Researcher: The target is a DUF4115 domain-containing protein from an unclassified Synechococcus, possibly just one domain of it: MFPTLDQWTRIQGVFPDVLEAHTEGTRRKPVRLDIRVVERPSWLRVIADGKTVFEATLQPGAELNWEAERSIVLRTGNAGGVLVTFNDRHLGVMGRFGEVKELMFEPGLDIQSFQSLQ

The starting nanobody, numbered sequentially along its chain, is: DVQLVESGGGLVQPGGSLRLSCAASGRSFSRRSMGWFRQAPGKEREFVVAIVRGVPVGDAVSLEGRFTISRDNAKNTVYLQINSLRPEDTAVYYCASARRSYPIRPSDPEDWDYWGQGTLVTVSS

Co-folded model of the target and the binder:
């Protein structure tokens, strides 16, 4: 069973990554995004720190991740088929099945406040 | 610092199947993005399918689901399985690889750094 967005928003944005880059020899960046595509092929565009770093259609079961210093903007053509984990917090799907949607992820972002603008 | 050698092309009948191979040299094969493109006579190079960071990517249902990419890391080889071959699949098929990063837009040939010489697939009309 996958947690709903409401179950995850209580802990999102609580720990912006302010640690220096001495963890395990490499520094964890403050914006970390994991996705999993489910049910149907889903197009994604990922912009990290203002630069497009990925744009393609992924098949169900696909998992990818990205990291950034300032922000990640994730756009999809199928929001109901894209499961999102942000900074290790499971947020659930981006929206409704078939919905085109774009979300911006930043350190310290309160996901509940961000979602209320949708 | 990666060499790519395609093989497995040839003359096939419509409705048949063919498996192309791309042998890669160089370090870190298992982490490299690998892709297949094709170029028919008089046309521009066209994206077929790729493995990007271990995940298959394609566009437009990878030409109606007839093209499947797979990888054998022990043999440093990527494969393209082509099923239900049609005369319009006639082309030179190219294997491609990205250096240390992955292609931002896998369908764009300029996002790939290394290319093989190609292998010709001819589907009789």
């Amino acid at each position: 069973m996958f947690p709903t967005l409401d179950q995850w928003t209580r802990i999102q944005g609580v720990f912006p990554d302010v640690l220096e880059a001495h963890t395990e020899g490499t520094r964890r960046k403050p914006v970390r995004l994991d996705i999993r595509v489910v049910e149907r092929p889903s197009w994604l565009r990922v912009i990290a720190d203002g630069k497009t770093v990925f744009e393609a259609t992924l098949q169900p079961g696909a998992e990818l991740n990205w990291e950034a210093e300032r922000s990640i903007v994730l756009r999809t053509g199928n929001a109901g088929g894209v499961l999102v984990t942000f900074n290790d917090r499971h947020l659930g799907v981006m929206g409704r099945f078939g919905e085109v949607k774009e979300l911006m992820f930043e350190p310290g972002l309160d996901i509940q406040s961000f979602q209320s603008l949708q | 610092d990666v060499q790519l050698v395609e093989s497995g092309g040839g003359l096939v009948q419509p409705g048949g199947s063919l498996r192309l191979s791309c042998a890669a040299s160089g370090r870190s094969f298992s982490r490299r993005s690998m892709g297949w493109f094709r170029q028919a006579p008089g046309k521009e190079r066209e994206f077929v399918v790729a493995i990007v960071r271990g995940v298959p990517v394609g566009d437009a249902v990878s030409l109606e689901g007839r093209f499947t990419i797979s990888r054998d890391n022990a043999k440093n080889t990527v494969y393209l399985q082509i099923n239900s071959l049609r005369p319009e699949d006639t082309a030179v098929y190219y294997c491609a690889s990205a250096r240390r990063s992955y292609p931002i837009r896998p369908s764009d040939p300029e996002d790939w750094d290394y290319w093989g010489q190609g292998t010709l697939v001819t589907v009789s009309s």

Where does it sit?

Modeller: Along target strands spanning T52 to W66, with Q59 in the connecting loop. Every structure and outcome here is computed, and none of these nanobodies has been made or measured. In the binder's CDR2, R53 reaches target L64 and N65, V55 lies against A62 and L64, and V57 against A56. In CDR3, Y102 and I104 meet the target's T52 to E55 stretch, R105 pairs with E55, and P106 rests on A56.

Researcher: The first step is P106->S, in CDR3. What happens?

Modeller: It ranks far worse. The binder's proline ring covers target A56, but with serine the model finds no reliable placement for the nanobody. Serine is polar and frees the backbone, so both nonpolar contact and loop shape may suffer.

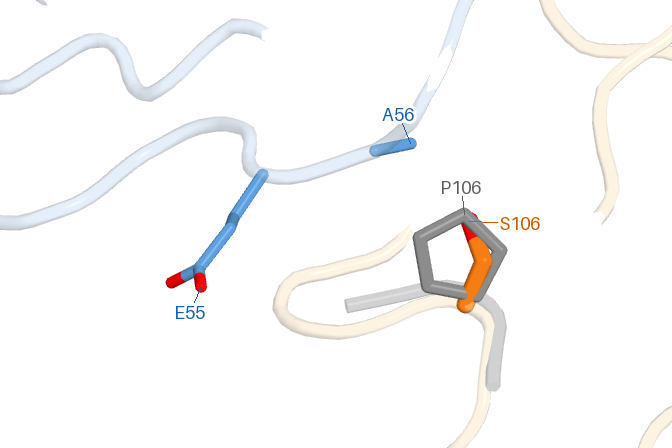
P106->S overlaid on the earlier pose near target E55 and A56, with the old side chain gray, the new one orange and target residues blue. Each close-up shows one of several predicted models, with close polar atoms joined by dashes; the text counts only contacts that most of the models share.

Researcher: What about V57->G/I104->F?

Modeller: That is expected to hurt badly, and the binding position becomes uncertain. Binder V57 touches target A56, while I104 lies against T52 and V53 and shares a backbone hydrogen bond with E55. Glycine removes a side chain and phenylalanine adds a bulky ring; either could be responsible.

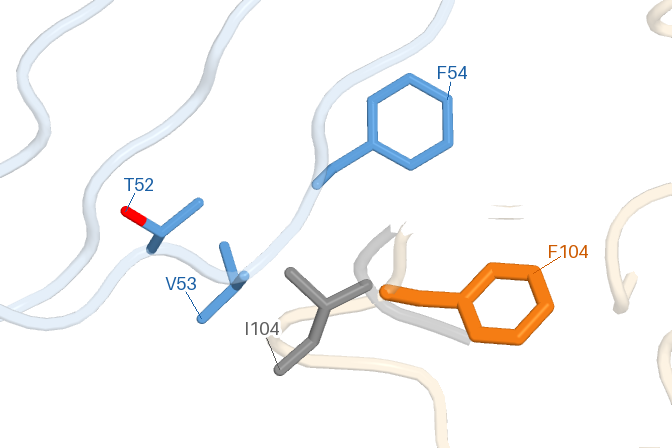
I104->F overlaid on the earlier pose, with target T52, V53 and F54.

Researcher: And R105->N?

Modeller: The nanobody is much less likely to bind, by the model, and has no dependable pose. Its R105 forms a salt bridge with target E55. Asparagine is short and neutral, so it cannot supply that charge pairing.

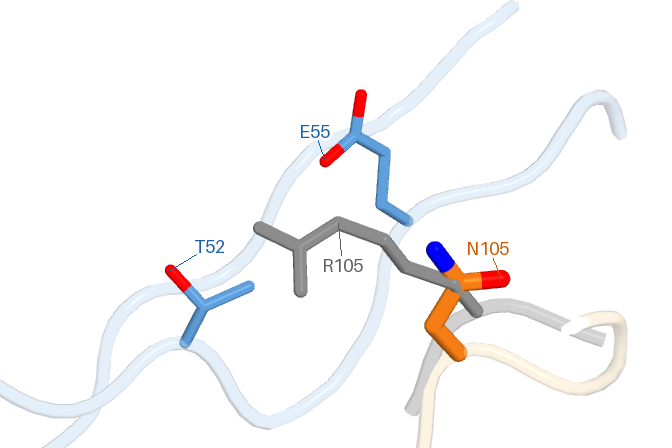
R105->N beside target T52 and E55.

Researcher: How does I104->L fare?

Modeller: Far worse in the ranking, with no convincing complex. Leucine matches isoleucine in size but branches farther from the backbone. That shape may fit poorly against target T52 and V53, or give less support to the extended backbone that bonds with E55.

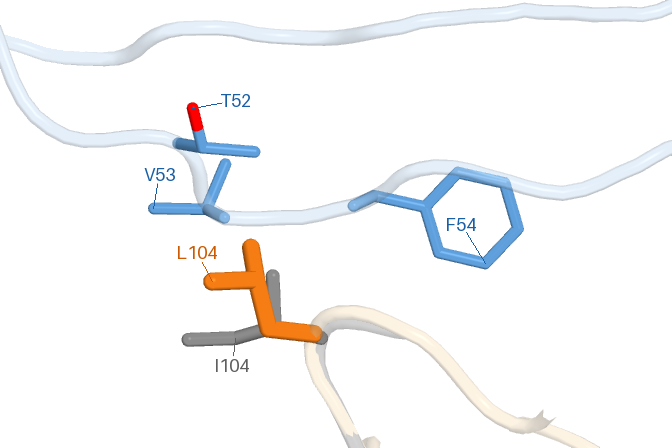
I104->L overlaid on the earlier pose, with target T52, V53 and F54.

Researcher: And I104->V?

Modeller: This ranks better and becomes the running best. Valine keeps the contacts with target T52 and V53 and the backbone bond to E55. Elsewhere, binder V57 gains contact with L58, while Y102 loses its hydrogen bond to the V53 backbone. Valine retains isoleucine's branching at the beta carbon, which suits strand geometry, and its smaller size may let the loop settle more comfortably.

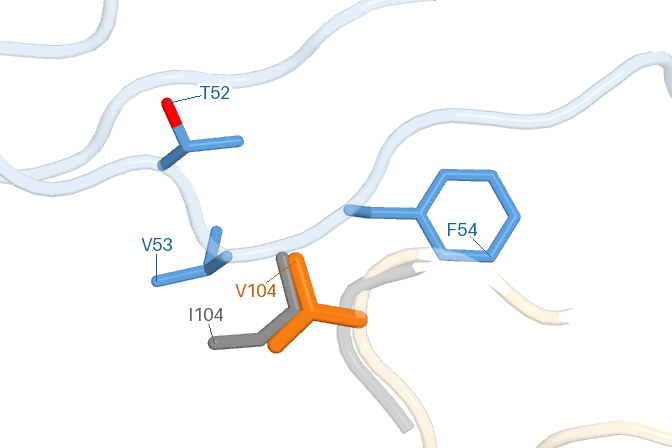
I104->V beside target T52, V53 and F54.

Researcher: With V104 in place, what does R53->I/R105->K do?

Modeller: It is expected to hurt greatly, leaving the pose unresolved. Binder R53 lies along target L64 and hydrogen-bonds to the N65 backbone, and isoleucine has no side-chain donor for that bond. Lysine keeps the charge facing E55 but lacks arginine's broad, flat tip. Their effects can't be separated here.

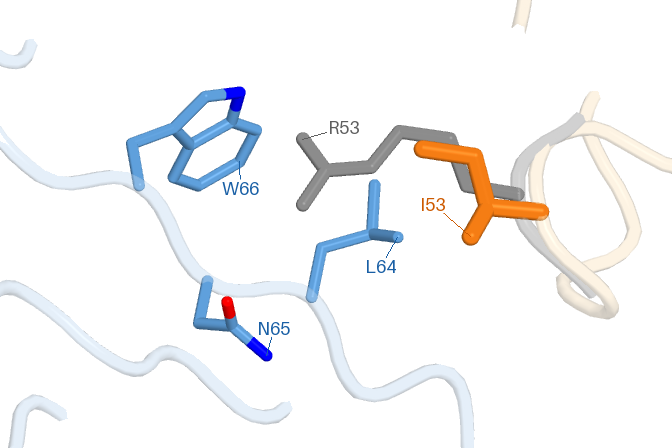
R53->I overlaid on the earlier pose, with target L64, N65 and W66.

Researcher: What about S33->A, in CDR1?

Modeller: It ranks worse. Neither serine nor alanine keeps a consistent contact with the target, yet the nanobody shifts and its Y102 regains the hydrogen bond to the V53 backbone. The contacts don't explain the decline.

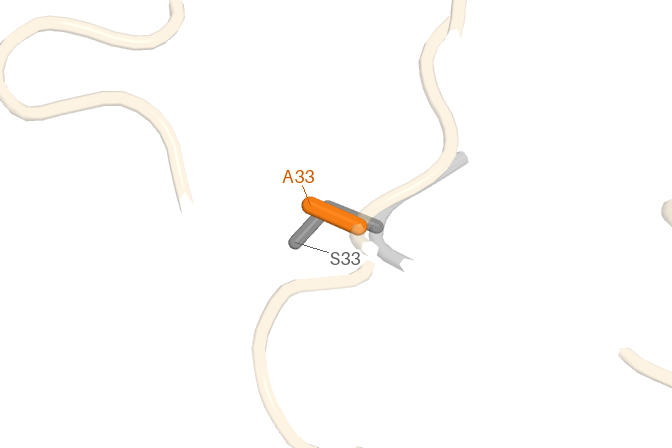
S33->A, with no target residue close enough to be drawn.

Researcher: And R53->T/P106->G?

Modeller: Binding is much less likely, by the model, and no trustworthy pose emerges. Threonine is probably too short to replace arginine along target L64 and N65. Glycine removes the ring over A56 and loosens CDR3. Both loops are altered, so neither takes the blame alone.

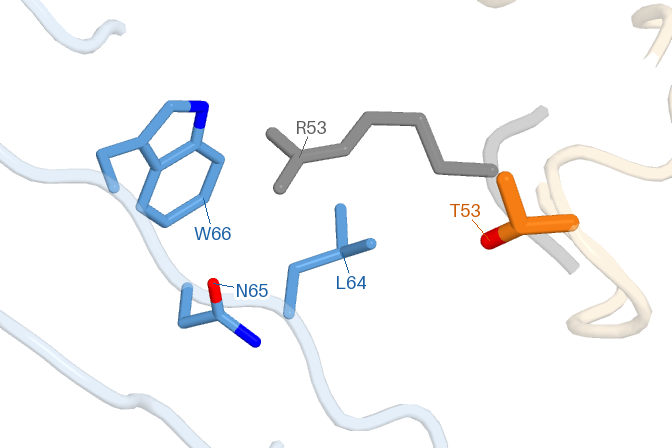
R53->T overlaid on the earlier pose, with target L64, N65 and W66.

Researcher: The next step is S33->A/Y102->D. How does it rank?

Modeller: Better, and both replacements enter the running best. Neither binder position holds a lasting target contact, before or after. Since S33->A alone ranks worse on the same background, the gain points to Y102->D, at least alongside A33. Exchanging an aromatic ring for a small acid might alter CDR3's shape or charge balance, but no contact shows how.

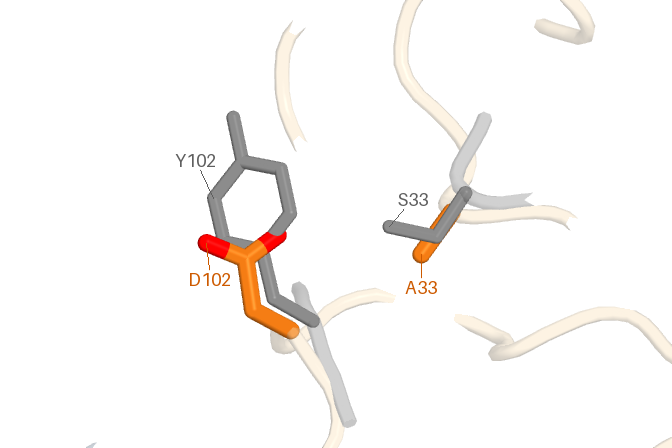
S33->A/Y102->D, with no target residue near enough to be drawn.

Researcher: What does R105->Q do to that design?

Modeller: It is expected to hurt. The binder's arginine both leans on target E55 and forms a salt bridge with it, whereas glutamine only grazes it. A neutral amide seems a poor substitute opposite this acid.

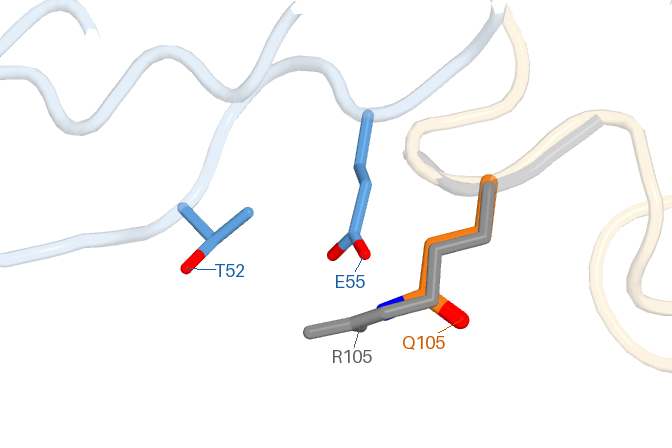
R105->Q beside target T52 and E55.

Researcher: And V55->W/R105->K?

Modeller: The pair ranks worse. Binder V55 touches target A62 and L64; tryptophan extends that to G61 and E63 and hydrogen-bonds to the E63 backbone. Lysine still lies against E55 but loses the salt bridge. That loss may outweigh the wider contact, though tryptophan could carry its own cost.

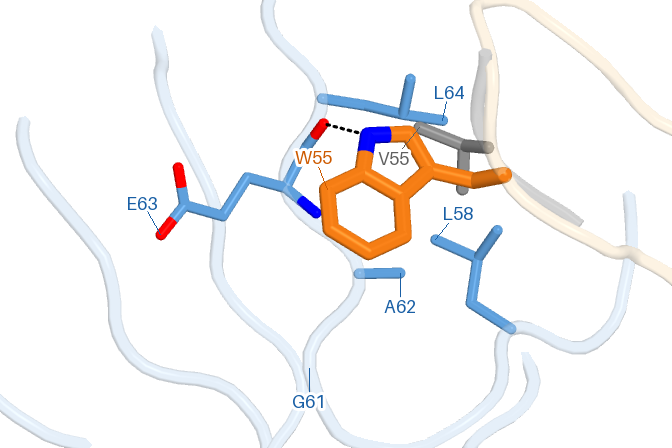
V55->W among target L58, G61, A62, E63 and L64.

Researcher: What about R105->D?

Modeller: The model makes binding far less likely. The salt bridge disappears, and aspartate only brushes target E55. Two negative charges now replace a complementary pair, so repulsion plausibly adds to the loss.

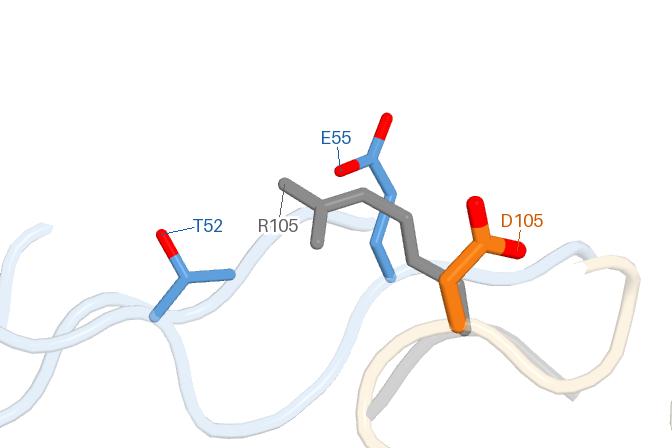
R105->D beside target T52 and E55.

Researcher: How does P103->V/V104->W fare?

Modeller: It ranks much worse. Binder P103 makes glancing contact with target V53 and F54, which valine doesn't sustain. W104 keeps the T52 and V53 contacts and the backbone bond to E55, but R105 no longer lies snugly against E55. The large ring or the missing proline may distort the loop.

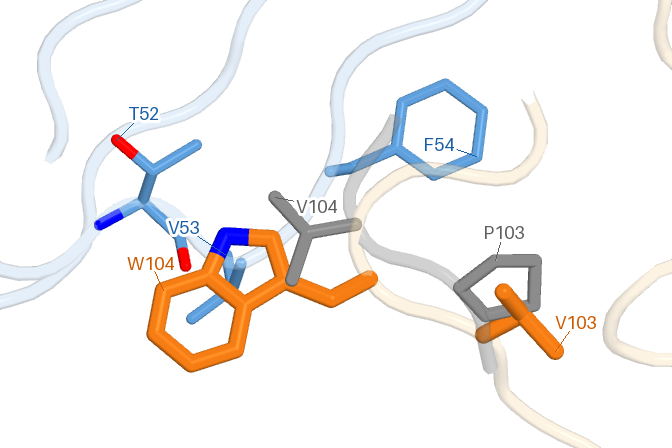
P103->V/V104->W beside target T52, V53 and F54.

Researcher: And P106->D?

Modeller: Expect it to hurt severely; the model cannot settle on a pose. Aspartate replaces the ring over target A56 with a charge, facing a nonpolar residue and close to acidic E55. That mismatch probably compounds the loss of proline's rigidity.

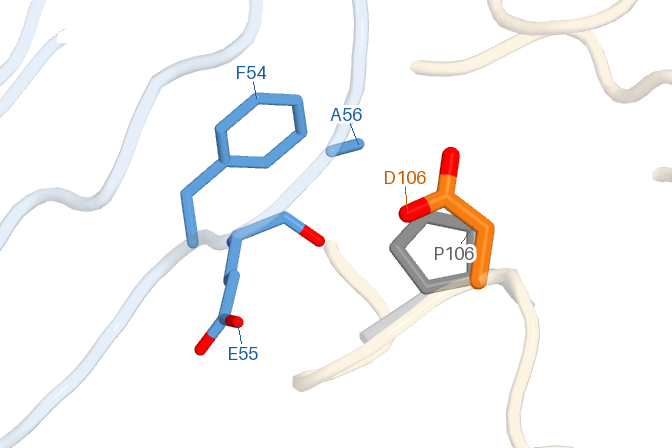
P106->D overlaid on the earlier pose, with target F54, E55 and A56.

Researcher: What about P106->V?

Modeller: That ranks worse. Valine keeps contact with target A56, adds F54, and gains a backbone hydrogen bond with E55, possible because it has the amide hydrogen proline lacks. However, binder R105 loses its salt bridge. A nonpolar side chain seems to preserve the docking, while proline may also position the neighbouring arginine.

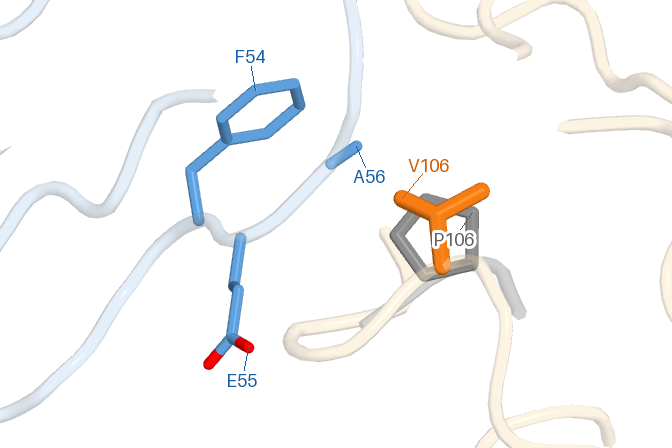
P106->V beside target F54, E55 and A56.

Researcher: And V55->L/V57->S, in CDR2?

Modeller: Much less likely to bind, by the model, with no clear placement. In the running best, binder V55 touches target A62 and L64, and V57 touches F54 and L58. Leucine changes the shape at one nonpolar patch and serine brings a hydroxyl to the other. Either might spoil the fit.

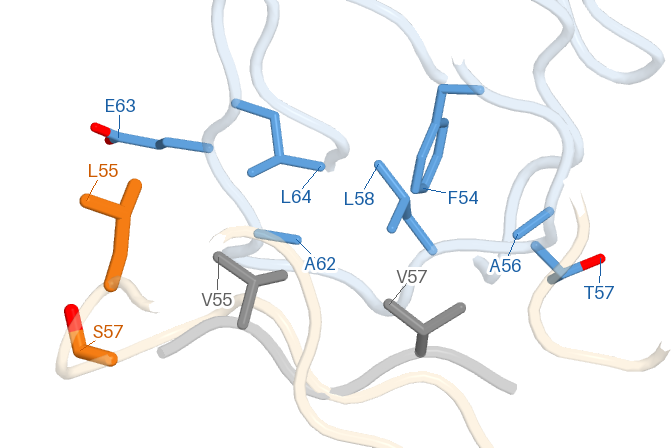
V55->L/V57->S overlaid on the earlier pose, with target F54, A56, T57, L58, A62, E63 and L64.

Researcher: What happens with R32->Y/G58->P?

Modeller: It is expected to help, and the running best takes both replacements. Binder position 32, in CDR1, has no stable target contact either way. In CDR2, G58 makes backbone hydrogen bonds with target T57 and Q59; proline gives these up and rests against Q59, while framework A60 gains contact with T57. A stiffer loop with new surface contact could explain the gain, but neither replacement appears alone.

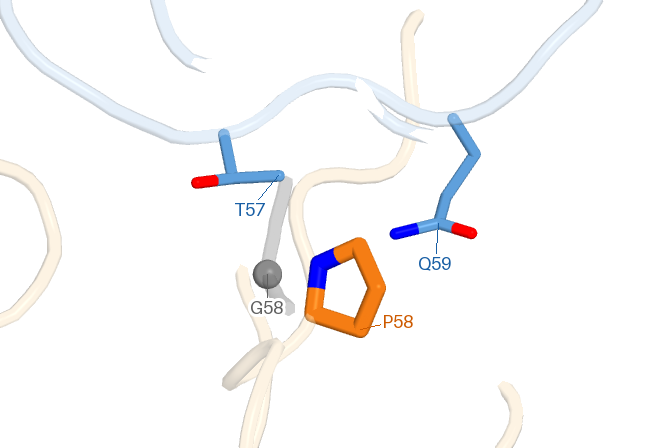
G58->P beside target T57 and Q59.

Researcher: And R53->K/V104->S?

Modeller: This ranks far worse and yields no credible pose. Lysine keeps the charge but may not reproduce arginine's fit along target L64 or its bond to N65. Serine removes the branched, nonpolar surface against T52 and V53. Either loss could account for it.

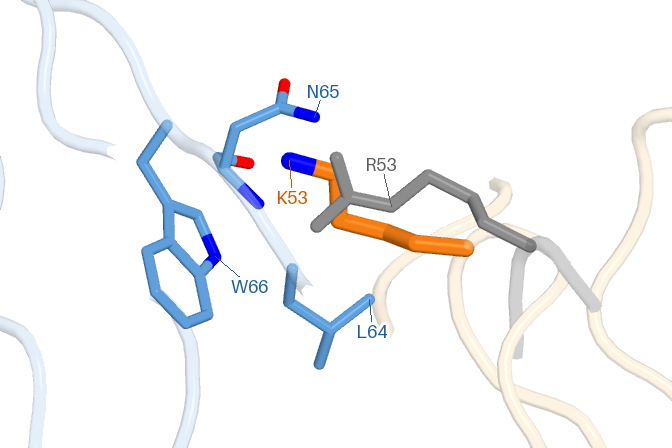
R53->K overlaid on the earlier pose, with target L64, N65 and W66.

Researcher: Which design comes out best overall?

Modeller: The one carrying R32->Y/S33->A/G58->P/Y102->D/I104->V. It ranks far better than the start, and its interface is predicted with confidence. Its sequence is: DVQLVESGGGLVQPGGSLRLSCAASGRSFSRYAMGWFRQAPGKEREFVVAIVRGVPVPDAVSLEGRFTISRDNAKNTVYLQINSLRPEDTAVYYCASARRSDPVRPSDPEDWDYWGQGTLVTVSS

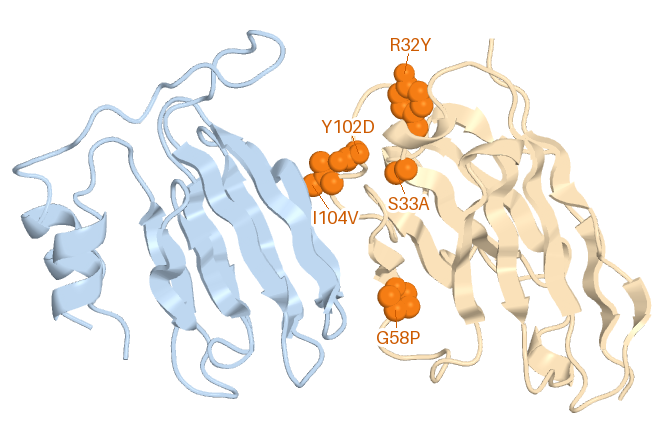
The whole final complex, with the target pale blue, the binder pale orange and side chains that differ from the start as orange spheres.

Researcher: So what does this target want from a binder?

Modeller: The predictions favor a closely fitted CDR3 along the target's T52 to A56 stretch. Binder position 104 does best with valine, small and beta-branched, against T52 and V53, its backbone bonded to E55. Position 105 calls for arginine to pair with E55, and 106 for proline over A56.

In CDR2, they favor R53 along target L64 and bonded to the N65 backbone, V55 against A62 and L64, and P58 against Q59, with framework A60 on T57. V57 is also retained, though it is not among the final contacts. Support for these choices is less direct, because the CDR2 replacements all come in pairs. Y32, A33 and D102 belong to the best design without a contact to explain their role.

The predictions argue against neutral or acidic residues at 105, against giving up proline at 106, especially for a polar residue, and against leucine at 104. Aromatics or serine at 104 also fare badly, though only seen in pairs. Extra contacts are no guarantee: both variants that broaden a contact while losing the salt bridge to target E55 rank worse.